Q: The target is a LIM zinc-binding domain-containing protein from Nitrospirota, possibly just one domain of it: MKSCYFCQETEELEDWVHPETGLRLFFCGDCFRTIVGVCAECGNILSRLDPIGVNEEGKRICYKCSAAHDMAEDDI

The starting binder is a nanobody: EVQLVESGGGLVQAGESLRLSCAASGSISGFRLMGWYRQPPGKQREGVAAINKYGFRLYAESVKGRFAISKANAKNTVYLQMNSLRPEDTAVYYCKVLLKGSSYWGQGTQVTVSS

Co-folded model of the target and the binder:
């Protein structure tokens, strides 16, 4: 049975193709409207309801990738 | 350039399991996304499963609950555990990795599931 990737709702699902992997996922209408893209560094799905960072190229990244930059040592 | 070698394919009967391996020529810890794709006979290649560098996993609905993707960074290898196999899972299975700005495919391994 198809279910919303974020909240497990089973009715009135929108399909969404992950732009980098090509995998087809399903979202309820409410969750579908929160999608703003995928993380430029790891490909995780970005929701406007979660913290979103920006990398050095100005592209959106997920919270986990943003935290990894903060924890990175003096690699440069 | 990254080279990928798939293994573990074969002929099995419906309901059985197989584990596919994809060995990379370099470290996989920096790969953004790693995934398995399949091309059934006479059909277009389709996505099966993907895992990102943090271990987040995506599955096609047709395999969810039956297949499990994983990786072992120390072995530079990505795995696909395929349980409860069905004849419609018959396909050539390909490993794909995505780095920043580029992607690489393996040459594929045949999986055939007889009824």
């Amino acid at each position: 049975m198809k279910s919303c990737y974020f909240c497990q709702e089973t009715e009135e699902l929108e399909d969404w193709v992950h732009p980098e992997t090509g995998l087809r996922l399903f979202f309820c209408g409410d969750c579908f409207r929160t999608i703003v893209g995928v993380c430029a560094e790891c490909g995780n799905i970005l929701s406007r309801l979660d913290p979103i960072g920006v990398n050095e190229e100005g592209k959106r990244i997920c919270y986990k990738c943003s935290a990894a930059h903060d924890m990175a040592e003096d690699d440069i | 350039e990254v080279q990928l070698v798939e293994s573990g394919g074969g002929l099995v009967q419906a309901g059985e399991s197989l584990r596919l391996s994809c060995a990379a020529s370099g470290s996989i810890s920096g790969f953004r996304l790693m995934g398995w794709y399949r091309q059934p006979p006479g059909k277009q290649r389709e996505g099966v499963a993907a895992i990102n560098k943090y271990g987040f996993r995506l599955y096609a609905e047709s395999v969810k609950g039956r297949f499990a993707i994983s990786k072992a960074n120390a072995k530079n290898t990505v795995y696909l555990q395929m349980n409860s196999l069905r004849p419609e899972d018959t396909a050539v299975y390909y490993c794909k990795v995505l780095l920043k700005g580029s992607s690489y495919w393996g040459q594929g391994t045949q999986v055939t599931v007889s009824s």

Where do they meet?

A: With each chain numbered sequentially, not by an antibody scheme, the nanobody covers the target's acidic loop residues E20, E41 and E57, the nearby T21 and C42, a largely hydrophobic patch of Y5, H18, L23 and L25, and helical K64 and C65. All structures here, and all verdicts on whether binding rises, falls or holds, are computed rather than measured.

Q: The starting design is the incumbent, the best so far, which each new design modifies and is compared with. What about R57K in the binder's CDR2, where arginine only grazes target Y5?

A: Predicted binding is unchanged, so the incumbent stays. The variant has no reliable pose, which leaves the lysine's contacts unknown.

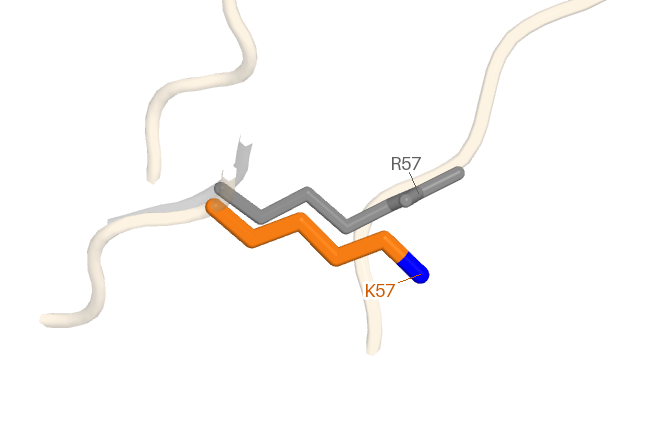
R57K, with the old side chain gray and the new one orange; target residues, blue in these close-ups, are too distant to appear. Dashes in these pictures mark polar contacts in a single prediction; the description keeps to bonds found in a majority of the models.

Q: What about R32S and L33R in CDR1, with Y54W in CDR2? R32 forms a salt bridge with target E20, hydrogen-bonds to the A40 backbone and touches E41. L33 lies against target E20, T21 and G43, and Y54 against target C42, K64 and C65.

A: This design is less likely to bind, by the model, and its placement is uncertain. Losing the salt bridge could matter, but no single change can be blamed.

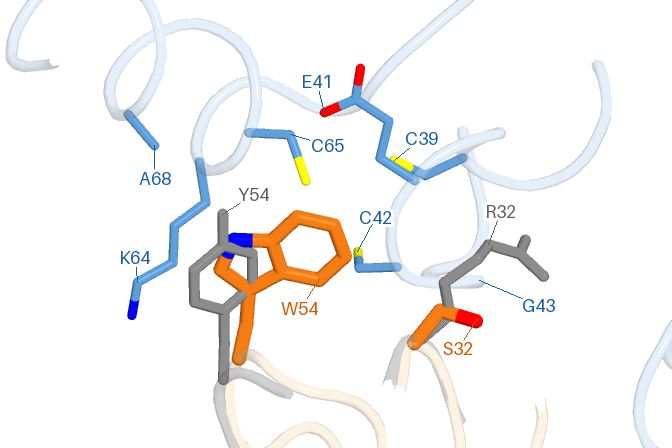
Y54W and R32S, laid onto the earlier design's pose, near target E41, C42, K64 and C65.

Q: Binder F56, in CDR2, rests against target N44 and K64. How does F56Y fare?

A: It leaves predicted binding unchanged and is not kept. Tyrosine touches the same residues, so the ring probably does the work and the hydroxyl adds little.

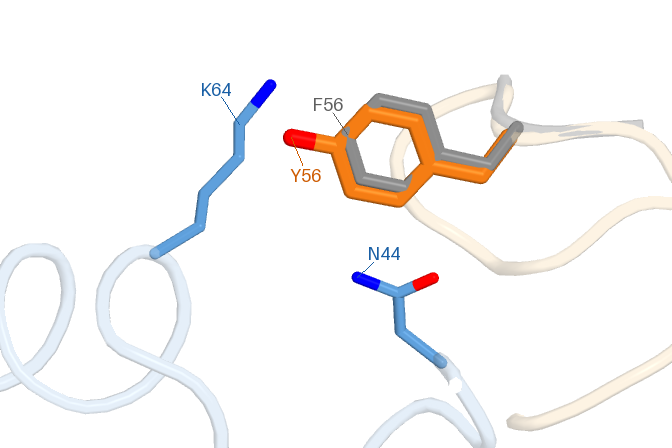
F56Y beside target N44 and K64.

Q: Suppose CDR2 takes N52D, F56W and R57V together. N52 touches target C42 and hydrogen-bonds to its backbone, F56 meets target N44 and K64, and R57 brushes Y5.

A: Predicted binding is reduced, with no dependable pose. Aspartate lacks asparagine's side-chain hydrogen-bond donor and tryptophan needs more room, but their effects cannot be separated.

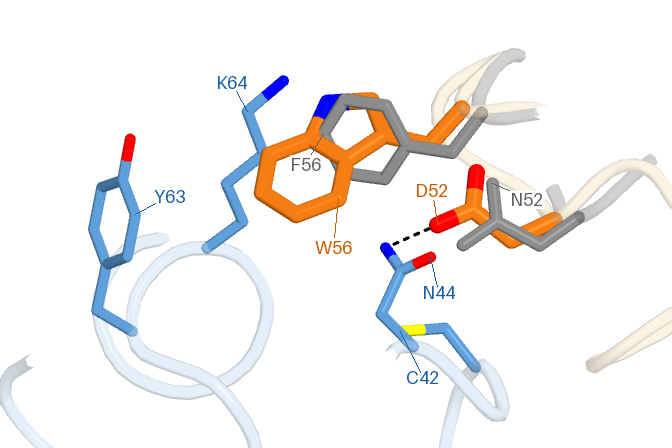
F56W and N52D near target C42, N44, Y63 and K64.

Q: And L33A alone, at the leucine lying against target E20, T21 and G43?

A: The model makes this design less likely to bind and cannot place it firmly. Alanine is probably too short to fill the space between those target loops.

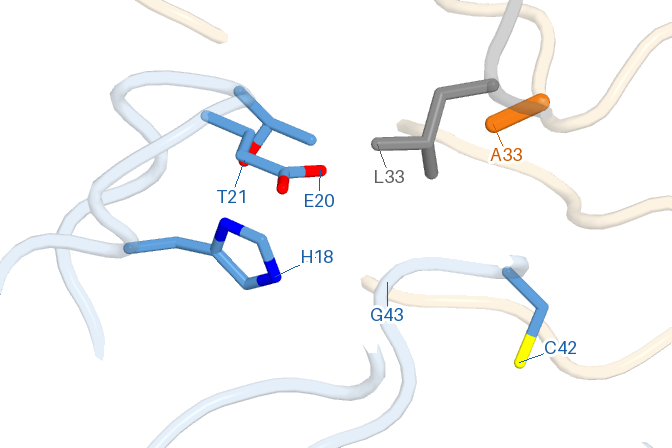
L33A with target E20, T21, C42 and G43.

Q: What does Y54G do, given that the tyrosine covers target C42, K64 and C65?

A: It reduces predicted binding, and no clear pose emerges. Glycine removes the ring's whole contact surface and may also loosen CDR2.

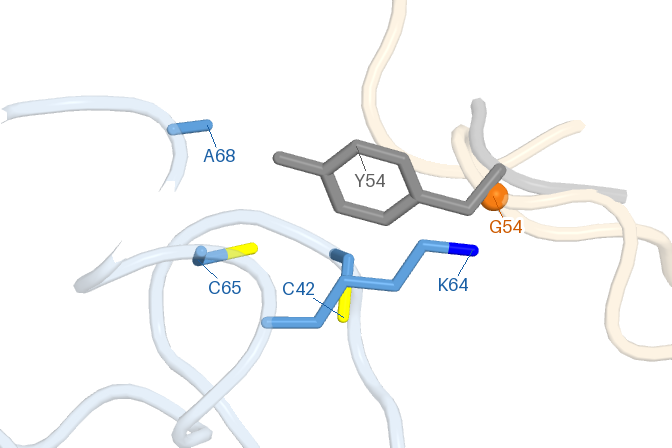
Y54G opposite target C42, K64 and C65.

Q: In CDR3, binder L98 leans on target E20. What happens with L98D?

A: Predicted binding is reduced. The pose is unresolved, but a carboxylate beside the target's glutamate would plausibly be repelled, besides giving up nonpolar contact.

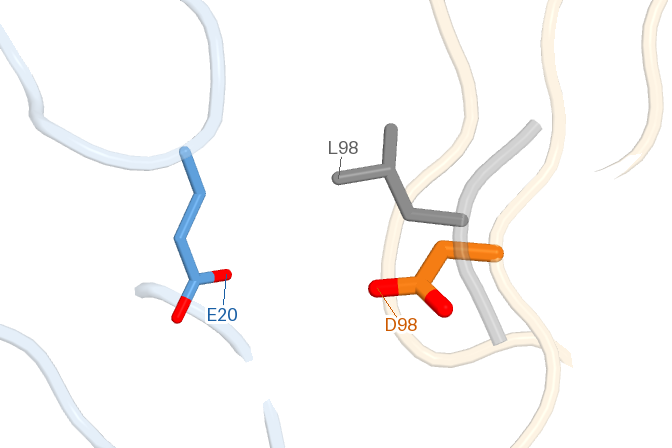
L98D next to target E20.

Q: Binder K53, in CDR2, touches target C42. What about K53Y?

A: Predicted binding is unchanged, and the incumbent stands. Tyrosine makes no lasting contact. Binder R32 and L33 now touch target C42, and N52 hydrogen-bonds to target N44. Meanwhile R32 loses its bonds to target E20 and A40, and framework Y37 loses its hydrogen bond to the target's T21 backbone. Gains and losses may roughly cancel.

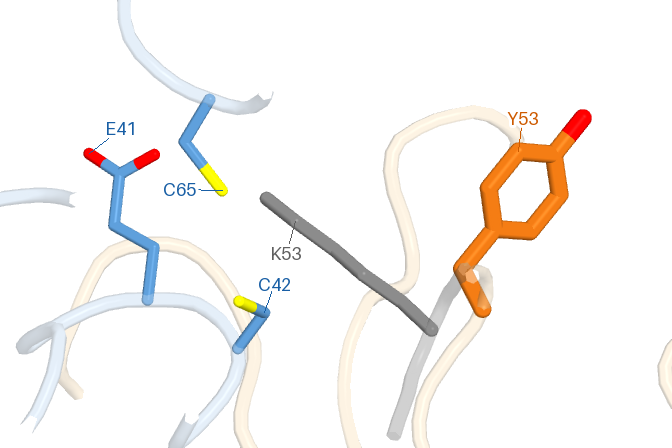
K53Y near target E41, C42 and C65.

Q: K100 in CDR3 forms a salt bridge with target E57. How does K100G do?

A: It is less likely to bind, by the model, and has no trustworthy pose. Glycine cannot pair with the glutamate, which is the likely cost.

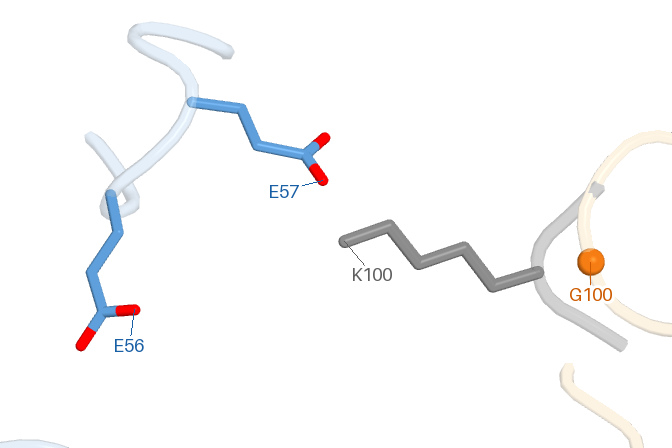
K100G with target E56 and E57.

Q: Consider K53L, L58E and K100F. K53 touches target C42, K100 pairs with target E57, and L58, in CDR2, nestles among target Y5, H18, L23 and L25.

A: Together they reduce predicted binding and leave the pose in doubt. A charge in the hydrophobic patch and a lost salt bridge are both plausible causes.

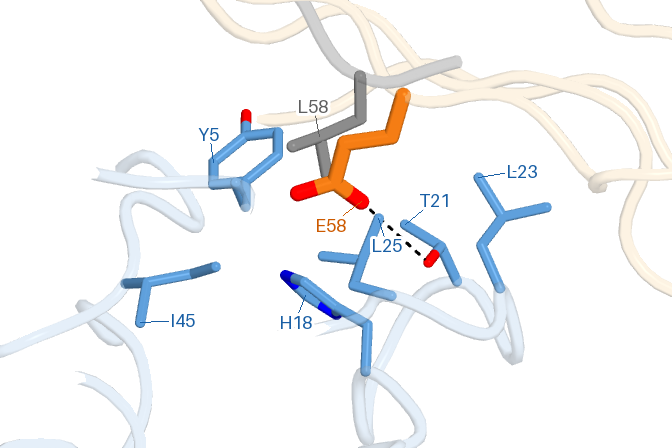
L58E facing target Y5, H18, L23 and L25.

Q: What about R32F, N52V and Y54E? R32 bonds to target E20 and A40, N52 to the C42 backbone, and Y54 covers target C42, K64 and C65.

A: Again predicted binding is reduced, without a settled pose. Phenylalanine and valine cannot make the old polar bonds, and glutamate replaces a ring with a charge, so any of them could contribute.

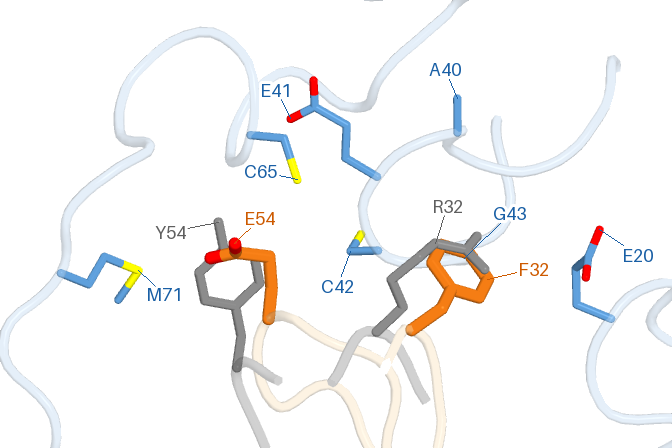
R32F and Y54E near target E20, A40, E41, C42 and C65.

Q: Back at the leucine touching target E20, what does L98W do?

A: Predicted binding is greatly improved, and this design becomes the incumbent. Tryptophan lies against target T21, while binder Y37 and A50 give up their close packing with that threonine. The broad ring may cover T21 better than they did, though the contacts alone hardly explain so large a gain.

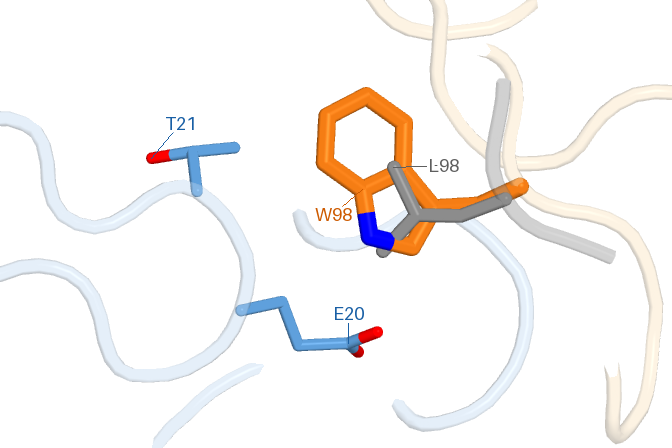
L98W beside target E20 and T21.

Q: On that background, what about L33R, N52R and W98N? L33 meets target E20, T21 and G43, N52 bonds to the C42 backbone, and W98 covers T21.

A: This design is far less likely to bind, by the model, which finds no convincing pose. The tryptophan is gone and the long arginines may crowd the interface, but their shares are unknown.

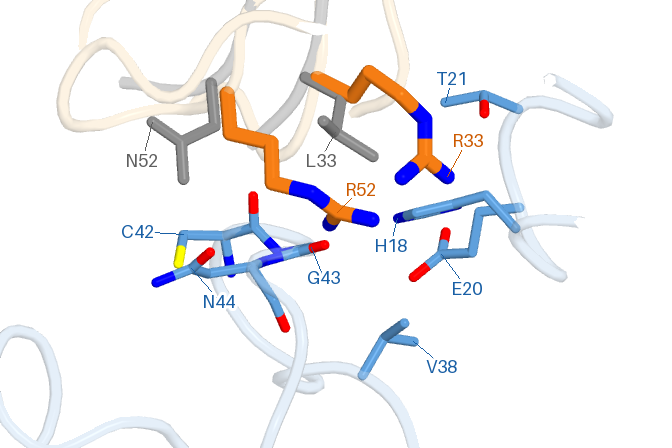
L33R and N52R, laid onto the earlier design's pose, near target E20, T21, C42 and N44.

Q: How does L58V fare, where leucine reaches target Y5, H18, L23 and L25?

A: Predicted binding is unchanged, so leucine stays. Valine reaches only target L23 and L25, but binder F56 picks up H18 and A50 regains T21. These neighbours may compensate for the shorter side chain.

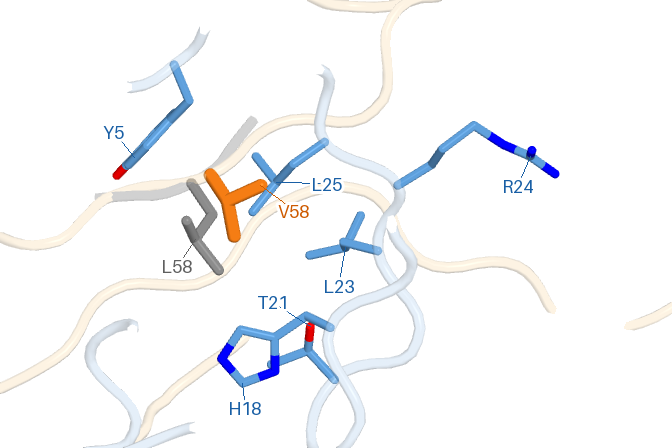
L58V with target Y5, H18, L23 and L25.

Q: And R32P, at the arginine that bonds to target E20 and A40 and touches E41?

A: The change reduces predicted binding. Proline only skims target E41 and C42. Binder L33 loses target E20 and G43, and the binder's framework K64 loses a hydrogen bond to target S3. Besides removing arginine's bonds, proline may reshape CDR1.

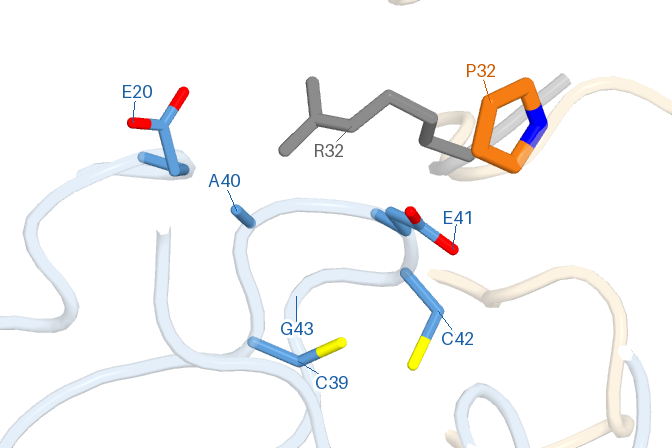
R32P near target E20, A40, E41 and C42.

Q: What about N52H alone, where asparagine hydrogen-bonds to the target's C42 backbone?

A: Predicted binding is sharply reduced, and the pose is uncertain. Histidine can also form hydrogen bonds, so its bulk or geometry is probably the problem.

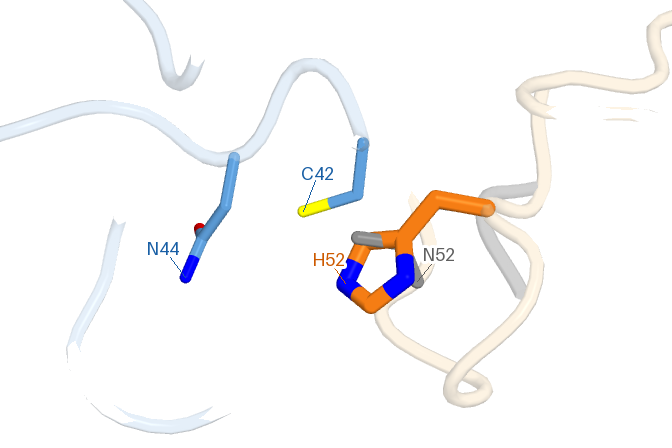
N52H beside target C42 and N44.

Q: What does K100R do at the salt bridge with target E57?

A: With predicted binding unchanged, lysine is retained. Arginine makes the same bridge, suggesting that either positive side chain serves.

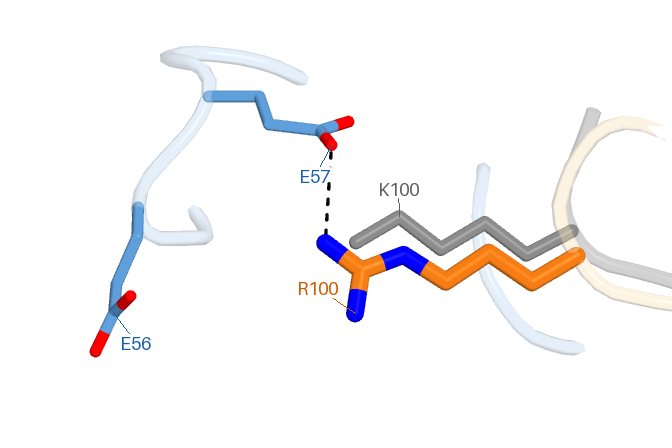
K100R with target E56 and E57.

Q: How about Y54H, at the ring lying over target C42, K64 and C65?

A: Predicted binding is improved, making this the incumbent. Histidine touches the same residues, so the contacts do not explain the gain. A smaller ring may simply fit better.

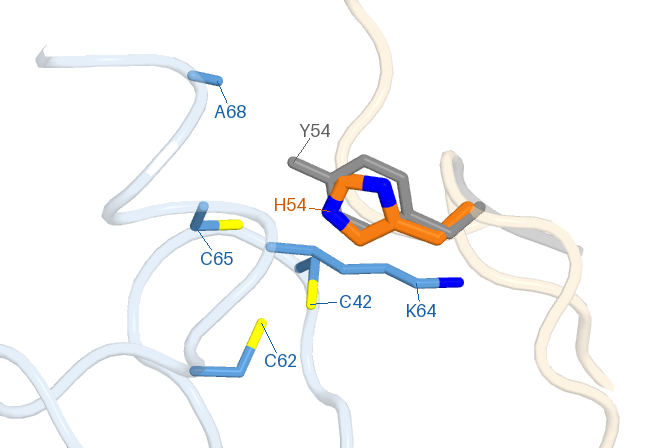
Y54H against target C42, K64 and C65.

Q: What about L33I, R57T and L58I? In the incumbent, L33 touches target E20, T21, C42 and G43, R57's backbone hydrogen-bonds to target Y5, and L58 meets target Y5, H18, L23 and L25.

A: This design is more likely to bind, by the model, and takes over as incumbent. All those contacts persist. Side chains branched close to the backbone may steady the local shape, but no change can be credited individually.

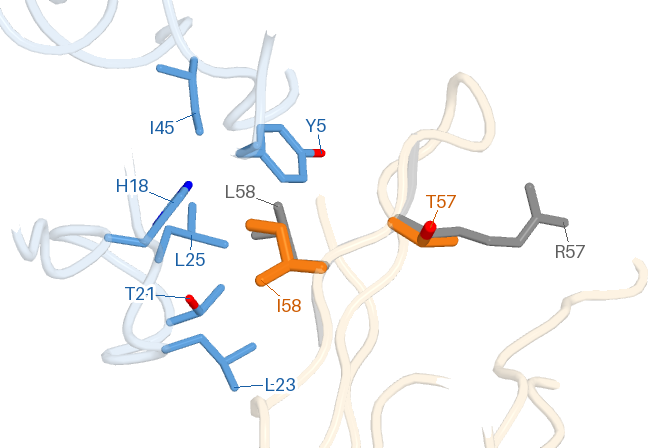
L58I and R57T near target Y5, H18, L23 and L25.

Q: Which design is best overall?

A: That one, carrying L33I, Y54H, R57T, L58I and L98W. Its predicted binding is much improved over the start, and its modelled interface is confident.

Its sequence is: EVQLVESGGGLVQAGESLRLSCAASGSISGFRIMGWYRQPPGKQREGVAAINKHGFTIYAESVKGRFAISKANAKNTVYLQMNSLRPEDTAVYYCKVWLKGSSYWGQGTQVTVSS

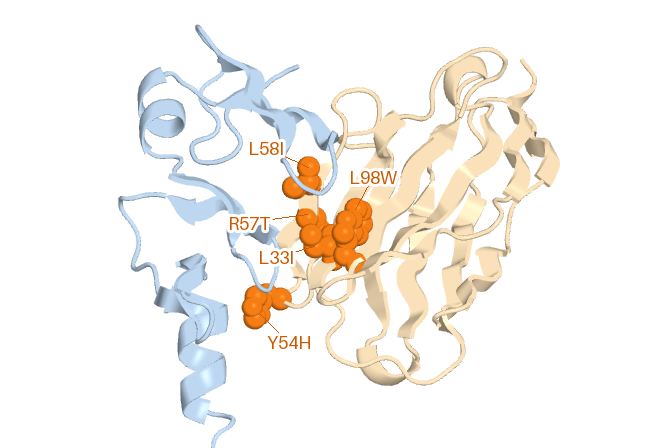
The final complex, target pale blue and binder pale orange, with side chains that differ from the start as orange spheres.

Q: What does this target want from a binder?

A: The predictions favor tryptophan at binder position 98 against target T21, the largest gain, and asparagine at 52 bonded to the target's C42 backbone. They favor positive side chains facing the target's glutamates: arginine at 32 for E20, and lysine or arginine at 100 for E57.

For shape, they favor leucine or isoleucine at 33, an aliphatic residue at 58 for the patch around target L23 and L25, histidine over tyrosine at 54, and phenylalanine or tyrosine at 56. Positions 53 and 57 appear more tolerant.

They disfavor proline at 32, alanine at 33, histidine at 52, glycine at 54 or 100, and aspartate at 98. Glutamate at 58 also looks unpromising, though it appears only alongside other changes.